# A minibinder against a Neisseriales repressor/NMN adenylyltransferase

The binder covers a mostly helical surface on the bifunctional DNA-binding transcriptional repressor/NMN adenylyltransferase from Neisseriales, of which the sequence here may be one domain. The surface mixes small alanines and exposed tyrosines with charged side chains.

Target sequence: MRKIAIVGPESSGKTTLAQDLAQRLACPWVAEYVREYFAARADASYDLQDIIEIARGQLAAEHAAPASTDLVCDTNGLVCKIWAEVRFGVCPPELATLWPAANYALHVLVRPDIPWEPDPLRENPTDRDWLFGLYATALDAAGVPWISVGGSRSERVDAVLAALQH

Starting binder, 64 residues: SKKEGEYKNMQYDFYQQLAEMYRDFKKKMKAGEGDKEEIFKEYREKEDAAFKEFAEKEKEFFAQ

Backbone model:
């Protein structure tokens, strides 16, 4: 069983990619626990402990999935790590352990948008370009297999499938 | 190593515990019996207790 994690900034199409990829691989996928976490709460305010609990629930949901097939994870502990660092300026040691990076066969980092022209030197990154860089830096530091994907839904799925064959 | 293998067994047992608690939580939520907020609160408390217990086991394991 291979776990494939889909990560990246908000509104980058992670959930769509996770669903499309799971369909192509004929395997289950794990939805974002954060949606359930806040849907059950009367108060939408949160602190660092909430992020830790979200990471815990995401990890638990992964382990509750069927073990006999591949698994596509719509987010994992890396998203929670980046979220904590951006929002609160820290990543507590407990939260760091909730991203067991080596347990995933591949991390797929989704671009929030794709440059239309061959002008990759746009020096003024948006918040999402900056966040994308944070993800890439963390993945490099962890030393795990990862790719970035962009373009259409089919192009993103095809890129992941090609990476899984290597 | 023996110690590496023992730790992996501790992790496996813990991950199975997490899986069981999560499946039970989802089953209760799907059944629709009772207050969903209370079902979720009970799950969060069980999860927190399990993580605290495992952290204590880890500390004892690596303190030797």

The binder's first helix lies against target Glu36 and the stretch from Ala60 to Ala64. Its second helix runs past target Tyr33, Tyr37 and Ala40 to Glu53, Arg56 and Leu98.

All structures and changes in binding described here are computational predictions, not experimental observations. A script chooses the edits and applies them to the current lead, which at first is the starting binder.

## Y43Q + E47H

This design ranks far worse than the starting binder and has no reliable pose. In the second helix, binder Tyr43 originally grazes target Tyr33, Gly57 and Ala60, while Glu47 rests against target Arg56 and hydrogen-bonds to the Gly57 backbone. Losing the ring, the acid or both could be responsible.

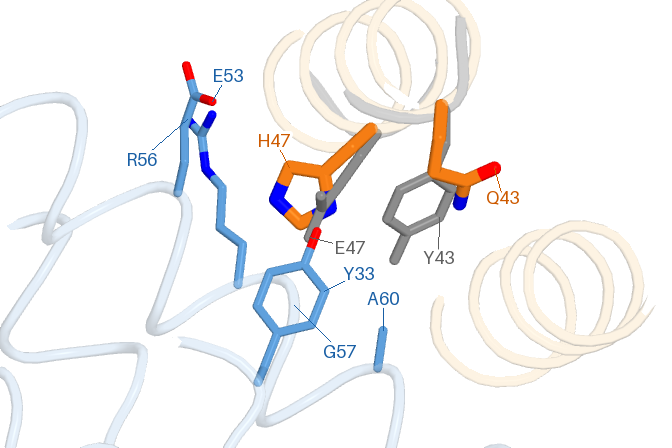
Y43Q + E47H overlaid on the earlier pose near target Tyr33, Arg56, Gly57 and Ala60, with old side chains gray, new ones orange and target residues blue. Dashes in these pictures mark polar contacts in a single prediction; the description keeps to bonds found in a majority of the models.

## A19Q + F25K + F40M

These edits also rank far worse, leaving the binder's placement uncertain. Binder Ala19 sits against target His63 and Ala64, Phe25 against Glu36, and Phe40 against Tyr33, Tyr37 and Ala40. Glutamine may crowd the first spot, and two rings give way to flexible chains, but the effects cannot be separated.

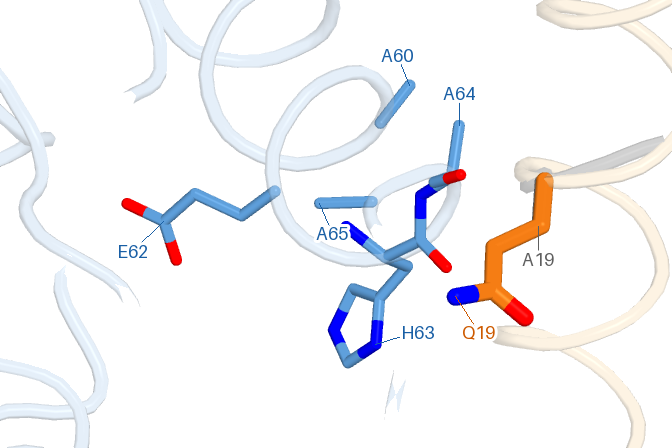
A19Q overlaid on the earlier pose beside target Ala60, His63 and Ala64.

## F40V + F51Q

The pair ranks far worse, and no dependable complex emerges. Valine has less reach than binder Phe40 toward target Tyr33 and Tyr37. Farther along the second helix, a polar amide replaces Phe51, which covers target Arg56 and Leu98. Either edit could weaken the predicted packing.

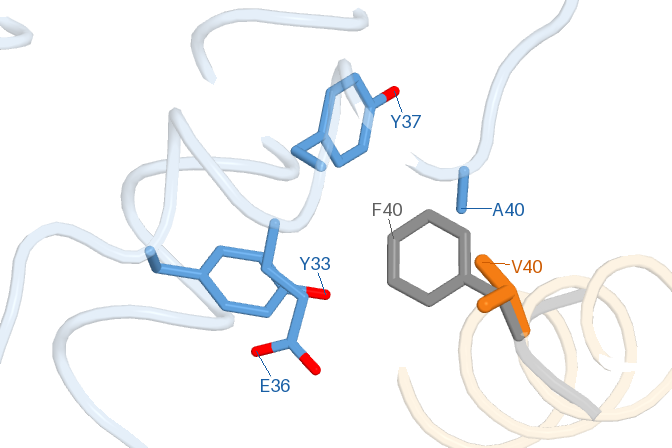
F40V overlaid on the earlier pose among target Tyr33, Tyr37 and Ala40.

## F25Y

F25Y ranks better and becomes the current lead. Binder Phe25, in the first helix, simply leans on target Glu36, whereas tyrosine forms a hydrogen bond with it. The likely benefit is that the added hydroxyl gives the carboxylate a partner while the ring is retained.

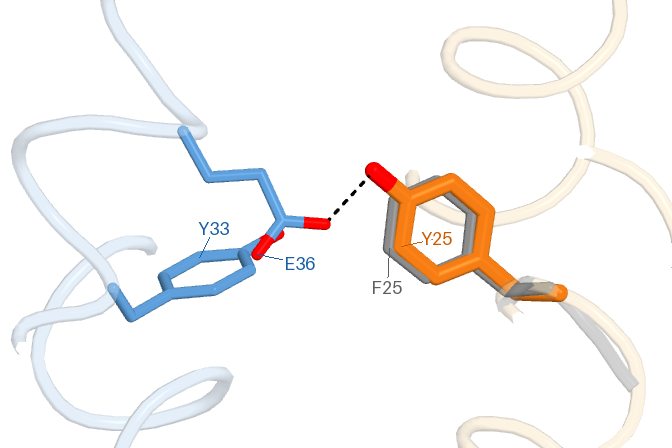
F25Y beside target Tyr33 and Glu36.

## Y22R

With Y22R the design ranks far worse, and the model cannot place it with confidence. Binder Tyr22 lies over target Tyr33, Ala60, Ala61 and Ala64. This largely nonpolar patch probably suits a flat ring much more than a flexible, charged arginine.

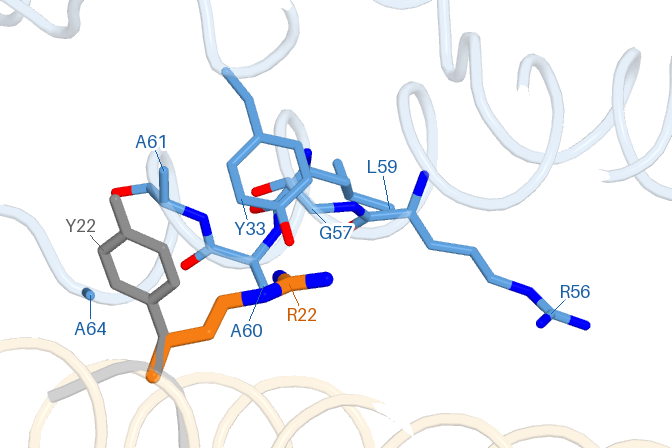
Y22R overlaid on the earlier pose by target Tyr33, Ala60, Ala61 and Ala64.

## Y15F + Y22A + F40K

This combination ranks worse and adopts a different pose. Binder residue 15 leaves target His63 for Phe38, Tyr46 and Trp83, and residue 22 trades the alanine patch for Phe38. Lys40 keeps no lasting contact, where Phe40 touches target Tyr37. Removing two interface rings plausibly lets the binder settle elsewhere.

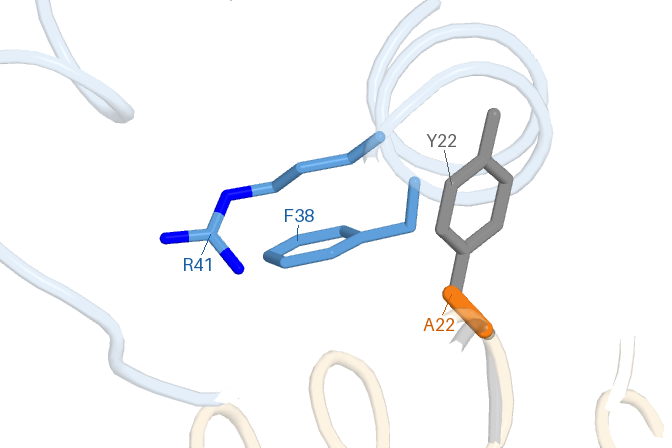
Y22A near target Phe38 and Arg41, with the old binder overlaid on the new pose.

## D13F

The D13F design ranks far worse. Neither aspartate nor phenylalanine at this first-helix position makes steady contact with the target. Elsewhere, binder Phe40 regains target Tyr33 and Glu47 regains its hydrogen bond to the Gly57 backbone, so the contacts do not explain the drop.

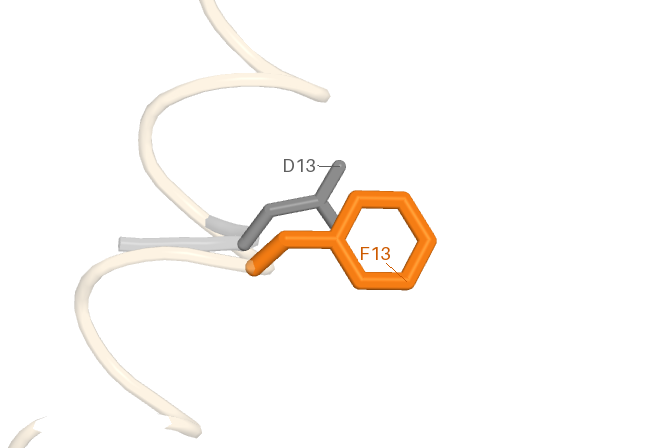
D13F, with no target residue close enough to be drawn.

## Y15N + E47D

Together these rank worse than the current lead. Binder Asn15 still touches target His63, as tyrosine does, but the shorter Asp47 only brushes Arg56, and binder Leu18 loses target Ala60. Two smaller side chains seem to loosen the fit.

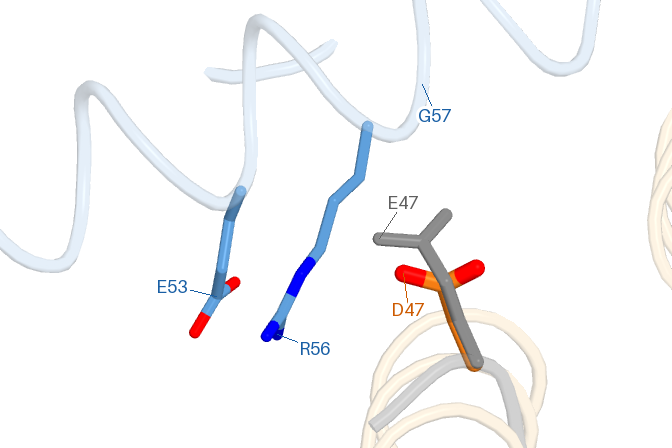
E47D near target Glu53, Arg56 and Gly57.

## A19G + F40H + E47L

This design ranks better, and all three edits carry forward in the current lead. Binder His40 keeps the contact that phenylalanine makes with target Tyr37, adds Ala40 and hydrogen-bonds to Tyr33. Gly19 and Leu47 touch the target more lightly than their predecessors, Gly19 around His63 and Ala64 and Leu47 around Arg56.

Binder Tyr43 now packs against target Tyr33 as Tyr22 leaves it, and binder Arg44 gains target Tyr37. A ring that can also hydrogen-bond is a plausible match for these tyrosines, though no edit can be credited alone.

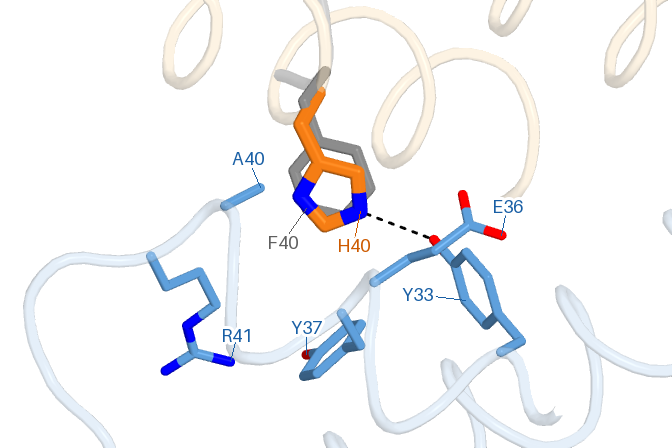
F40H among target Tyr33, Tyr37 and Ala40.

## F51N

On its own, F51N ranks far worse and yields no trustworthy pose. The ring of binder Phe51 spans target Arg56 and Leu98, and a short, polar asparagine probably cannot cover the same surface. This suggests that Phe51 anchors its end of the second helix.

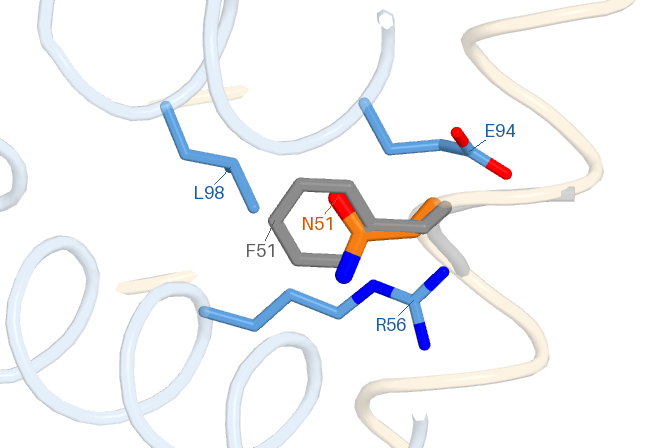
F51N near target Arg56, Glu94 and Leu98.

## Y15S + Y22W + L47Y

The three edits rank far worse, with the pose unresolved. Serine removes the ring that meets target His63. Tryptophan replaces binder Tyr22, which by now hydrogen-bonds to target Glu36 as well as covering the alanines. Tyrosine adds bulk where Leu47 skims target Gly57 and Ala60. Lost contacts and crowding are both possible causes.

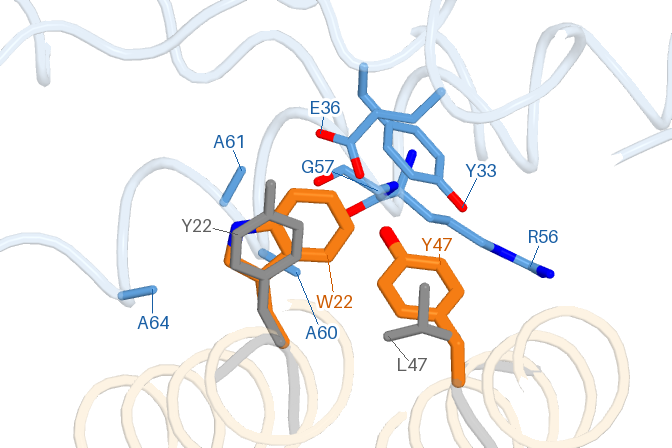
Y22W and L47Y overlaid on the earlier pose by target Glu36, Arg56, Gly57 and Ala60.

## K26Q

K26Q ranks about the same, so the current lead keeps lysine. In the first helix, the salt bridge from binder Lys26 to target Glu36 becomes a hydrogen bond from glutamine. A neutral donor appears to serve about as well as a positive charge.

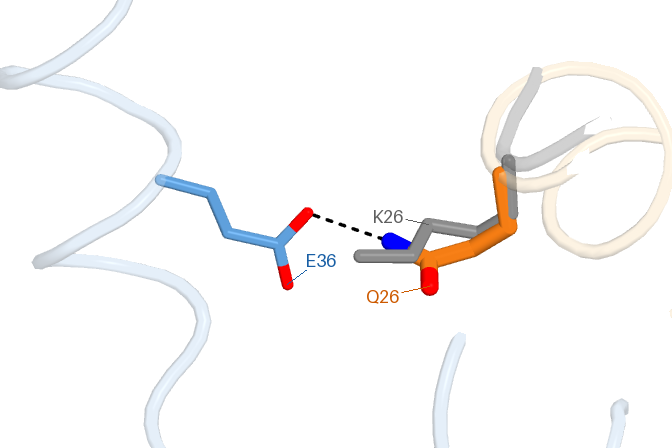
K26Q beside target Glu36.

## L47F + F51Q

This pair ranks far worse and gives no credible placement. Phenylalanine enlarges binder residue 47 beside target Gly57 and Ala60, while glutamine removes the ring over Arg56 and Leu98. Given the F51N result, the second edit may be enough to explain it.

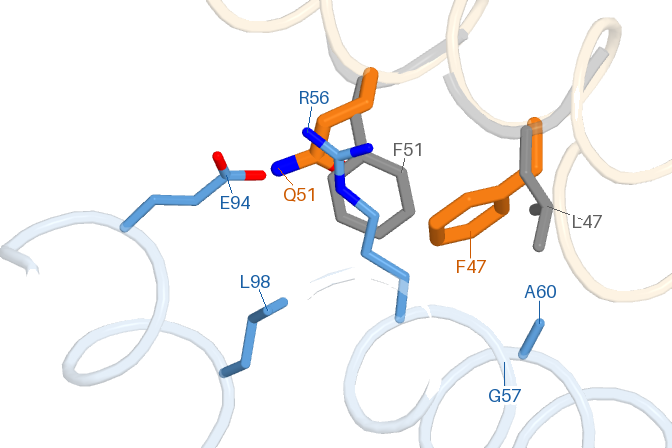
L47F + F51Q overlaid on the earlier pose near target Arg56, Gly57, Ala60 and Leu98.

## K26R + F51D

Here too the design ranks far worse, without a settled pose. Arginine could in principle preserve the salt bridge from binder Lys26 to target Glu36. Aspartate at 51 is the likelier problem, since it swaps a ring for a negative charge near target Leu98 and Glu94.

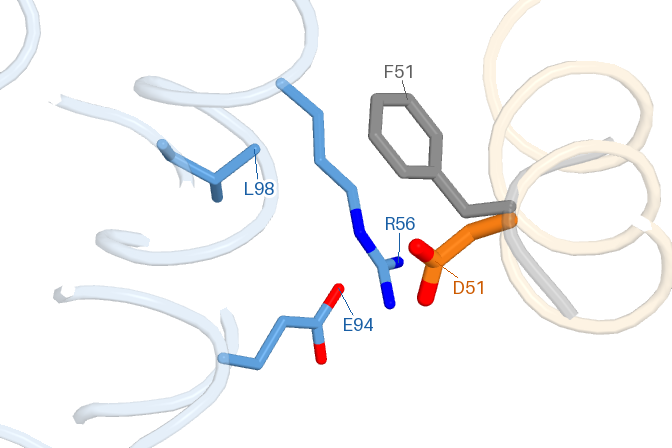
F51D overlaid on the earlier pose near target Arg56, Glu94 and Leu98.

## G19Q + F51Y

These edits rank far worse, and the modelled complex is unreliable. Binder Gly19 lies close to target Ala60, His63 and Ala64, where glutamine may not fit. Tyrosine keeps a ring at 51 but brings a hydroxyl toward the Arg56 and Leu98 patch. Either could be the cause, although Gln19 also appears in an earlier design that ranks far worse.

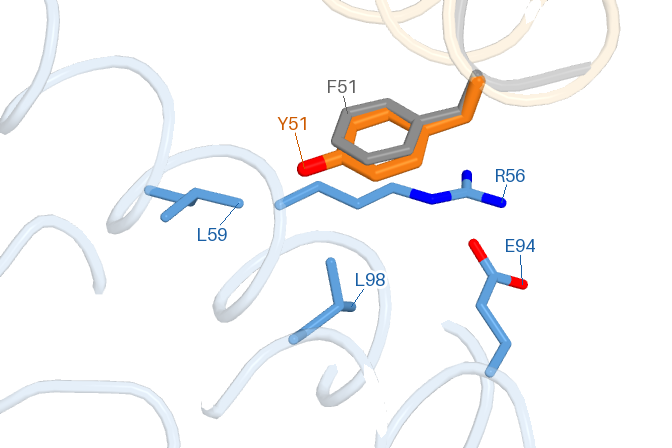
F51Y overlaid on the earlier pose among target Arg56, Leu59, Glu94 and Leu98.

## N9D + Y43F

The design ranks better and takes over as the current lead. Binder residue 9, in the first helix, has no steady target contact before or after, and Phe43 packs against target Tyr33 just as tyrosine does. Elsewhere, binder Leu18 gains target Leu59, Leu47 settles against Arg56, and binder Arg44 is no longer close to the like charge of target Arg41. Dropping the hydroxyl may allow a closer fit, but a contribution from Asp9 cannot be excluded.

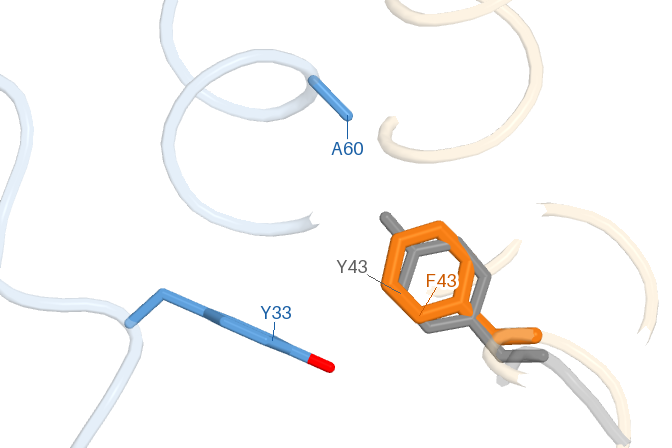
Y43F beside target Tyr33 and Ala60.

## E37R

E37R ranks about level with the current lead and is not kept. Binder Glu37, in the second helix, touches Ala40 in a target loop, and arginine instead hydrogen-bonds to that residue's backbone. This position seems to accept either charge.

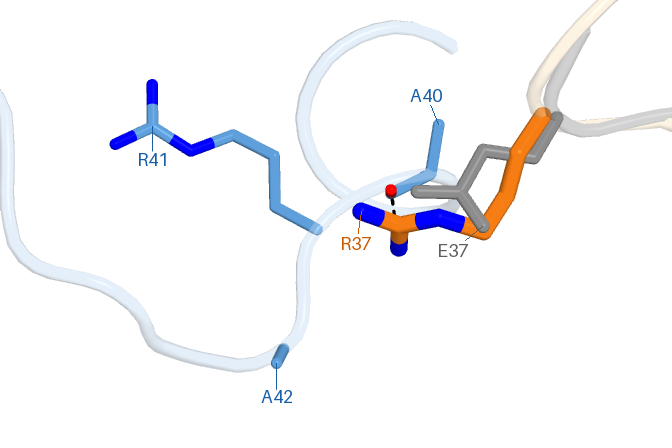
E37R near target Ala40, Arg41 and Ala42.

## Y22N + E37H

The combination ranks far worse, with no convincing pose. Asparagine is probably too small to both cover target Ala60, Ala61 and Ala64 and reach Glu36, as binder Tyr22 does. Histidine replaces the glutamate touching target Ala40, but that position's tolerance of arginine makes Y22N the stronger suspect.

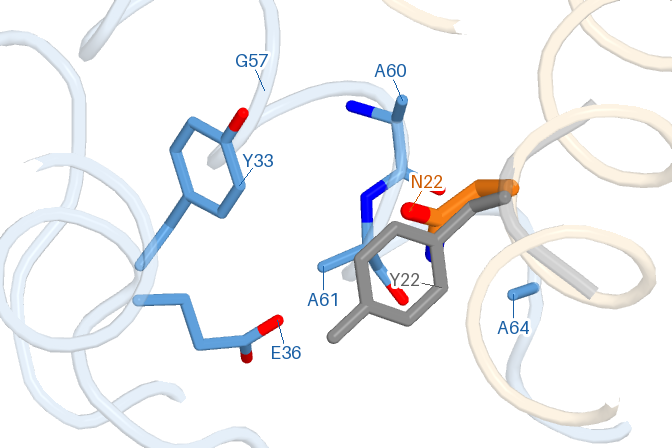
Y22N overlaid on the earlier pose by target Glu36, Ala60, Ala61 and Ala64.

## K26G + R44Q

This design ranks far worse and cannot be positioned reliably. It removes two salt bridges, from binder Lys26 to target Glu36 and from binder Arg44 to target Glu53. Arg44 also lies against target Tyr37. Unlike glutamine, glycine at 26 offers no side-chain hydrogen bond and may destabilize the helix, so either edit could matter.

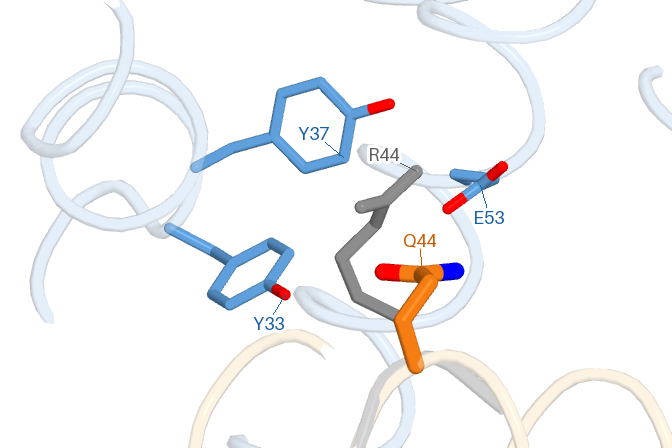
R44Q overlaid on the earlier pose near target Tyr33, Tyr37 and Glu53.

## The resulting design

The best design overall carries N9D + A19G + F25Y + F40H + Y43F + E47L. It ranks far better than the starting binder, and its interface is predicted with confidence.

Final sequence: SKKEGEYKDMQYDFYQQLGEMYRDYKKKMKAGEGDKEEIHKEFREKLDAAFKEFAEKEKEFFAQ

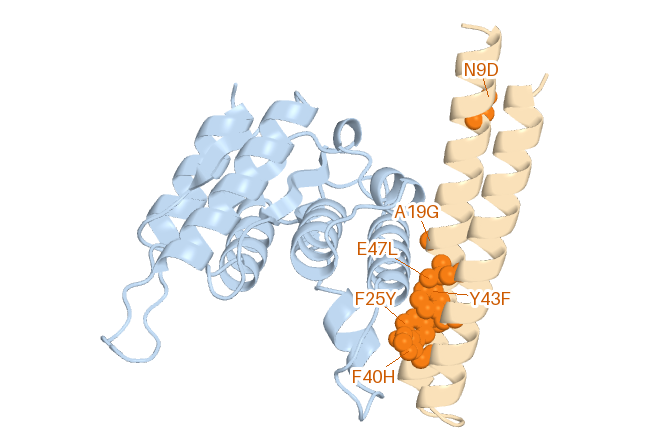
The whole final complex, with the target pale blue, the binder pale orange and side chains that differ from the start as orange spheres.

## What this target wants from a binder

The predictions favor two aromatic anchors on the binder: Tyr22 over target Ala60, Ala61 and Ala64, and Phe51 over target Arg56 and Leu98. Every design that replaces either ranks lower, although only Y22R and F51N are tested alone. Binder Tyr15 and Leu18 extend the packing to target His63, Leu59 and Ala60.

Around target Glu36, the model favors hydrogen-bond donors, with tyrosine at binder position 25 and lysine or glutamine at 26. The best design meets target Tyr33 and Tyr37 with His40 and Phe43, and pairs a tiny residue at 19 with leucine at 47, all of which come from combined edits. It also retains salt bridges from binder Arg44 to target Glu53 and from binder Asp48 to target Arg56, whose individual value is untested.

The predictions argue against replacing the anchor rings with small or charged side chains and, less firmly, against glutamine at 19 or rings at 47. They also disfavor phenylalanine at 13, even though that position makes no steady contact with the target.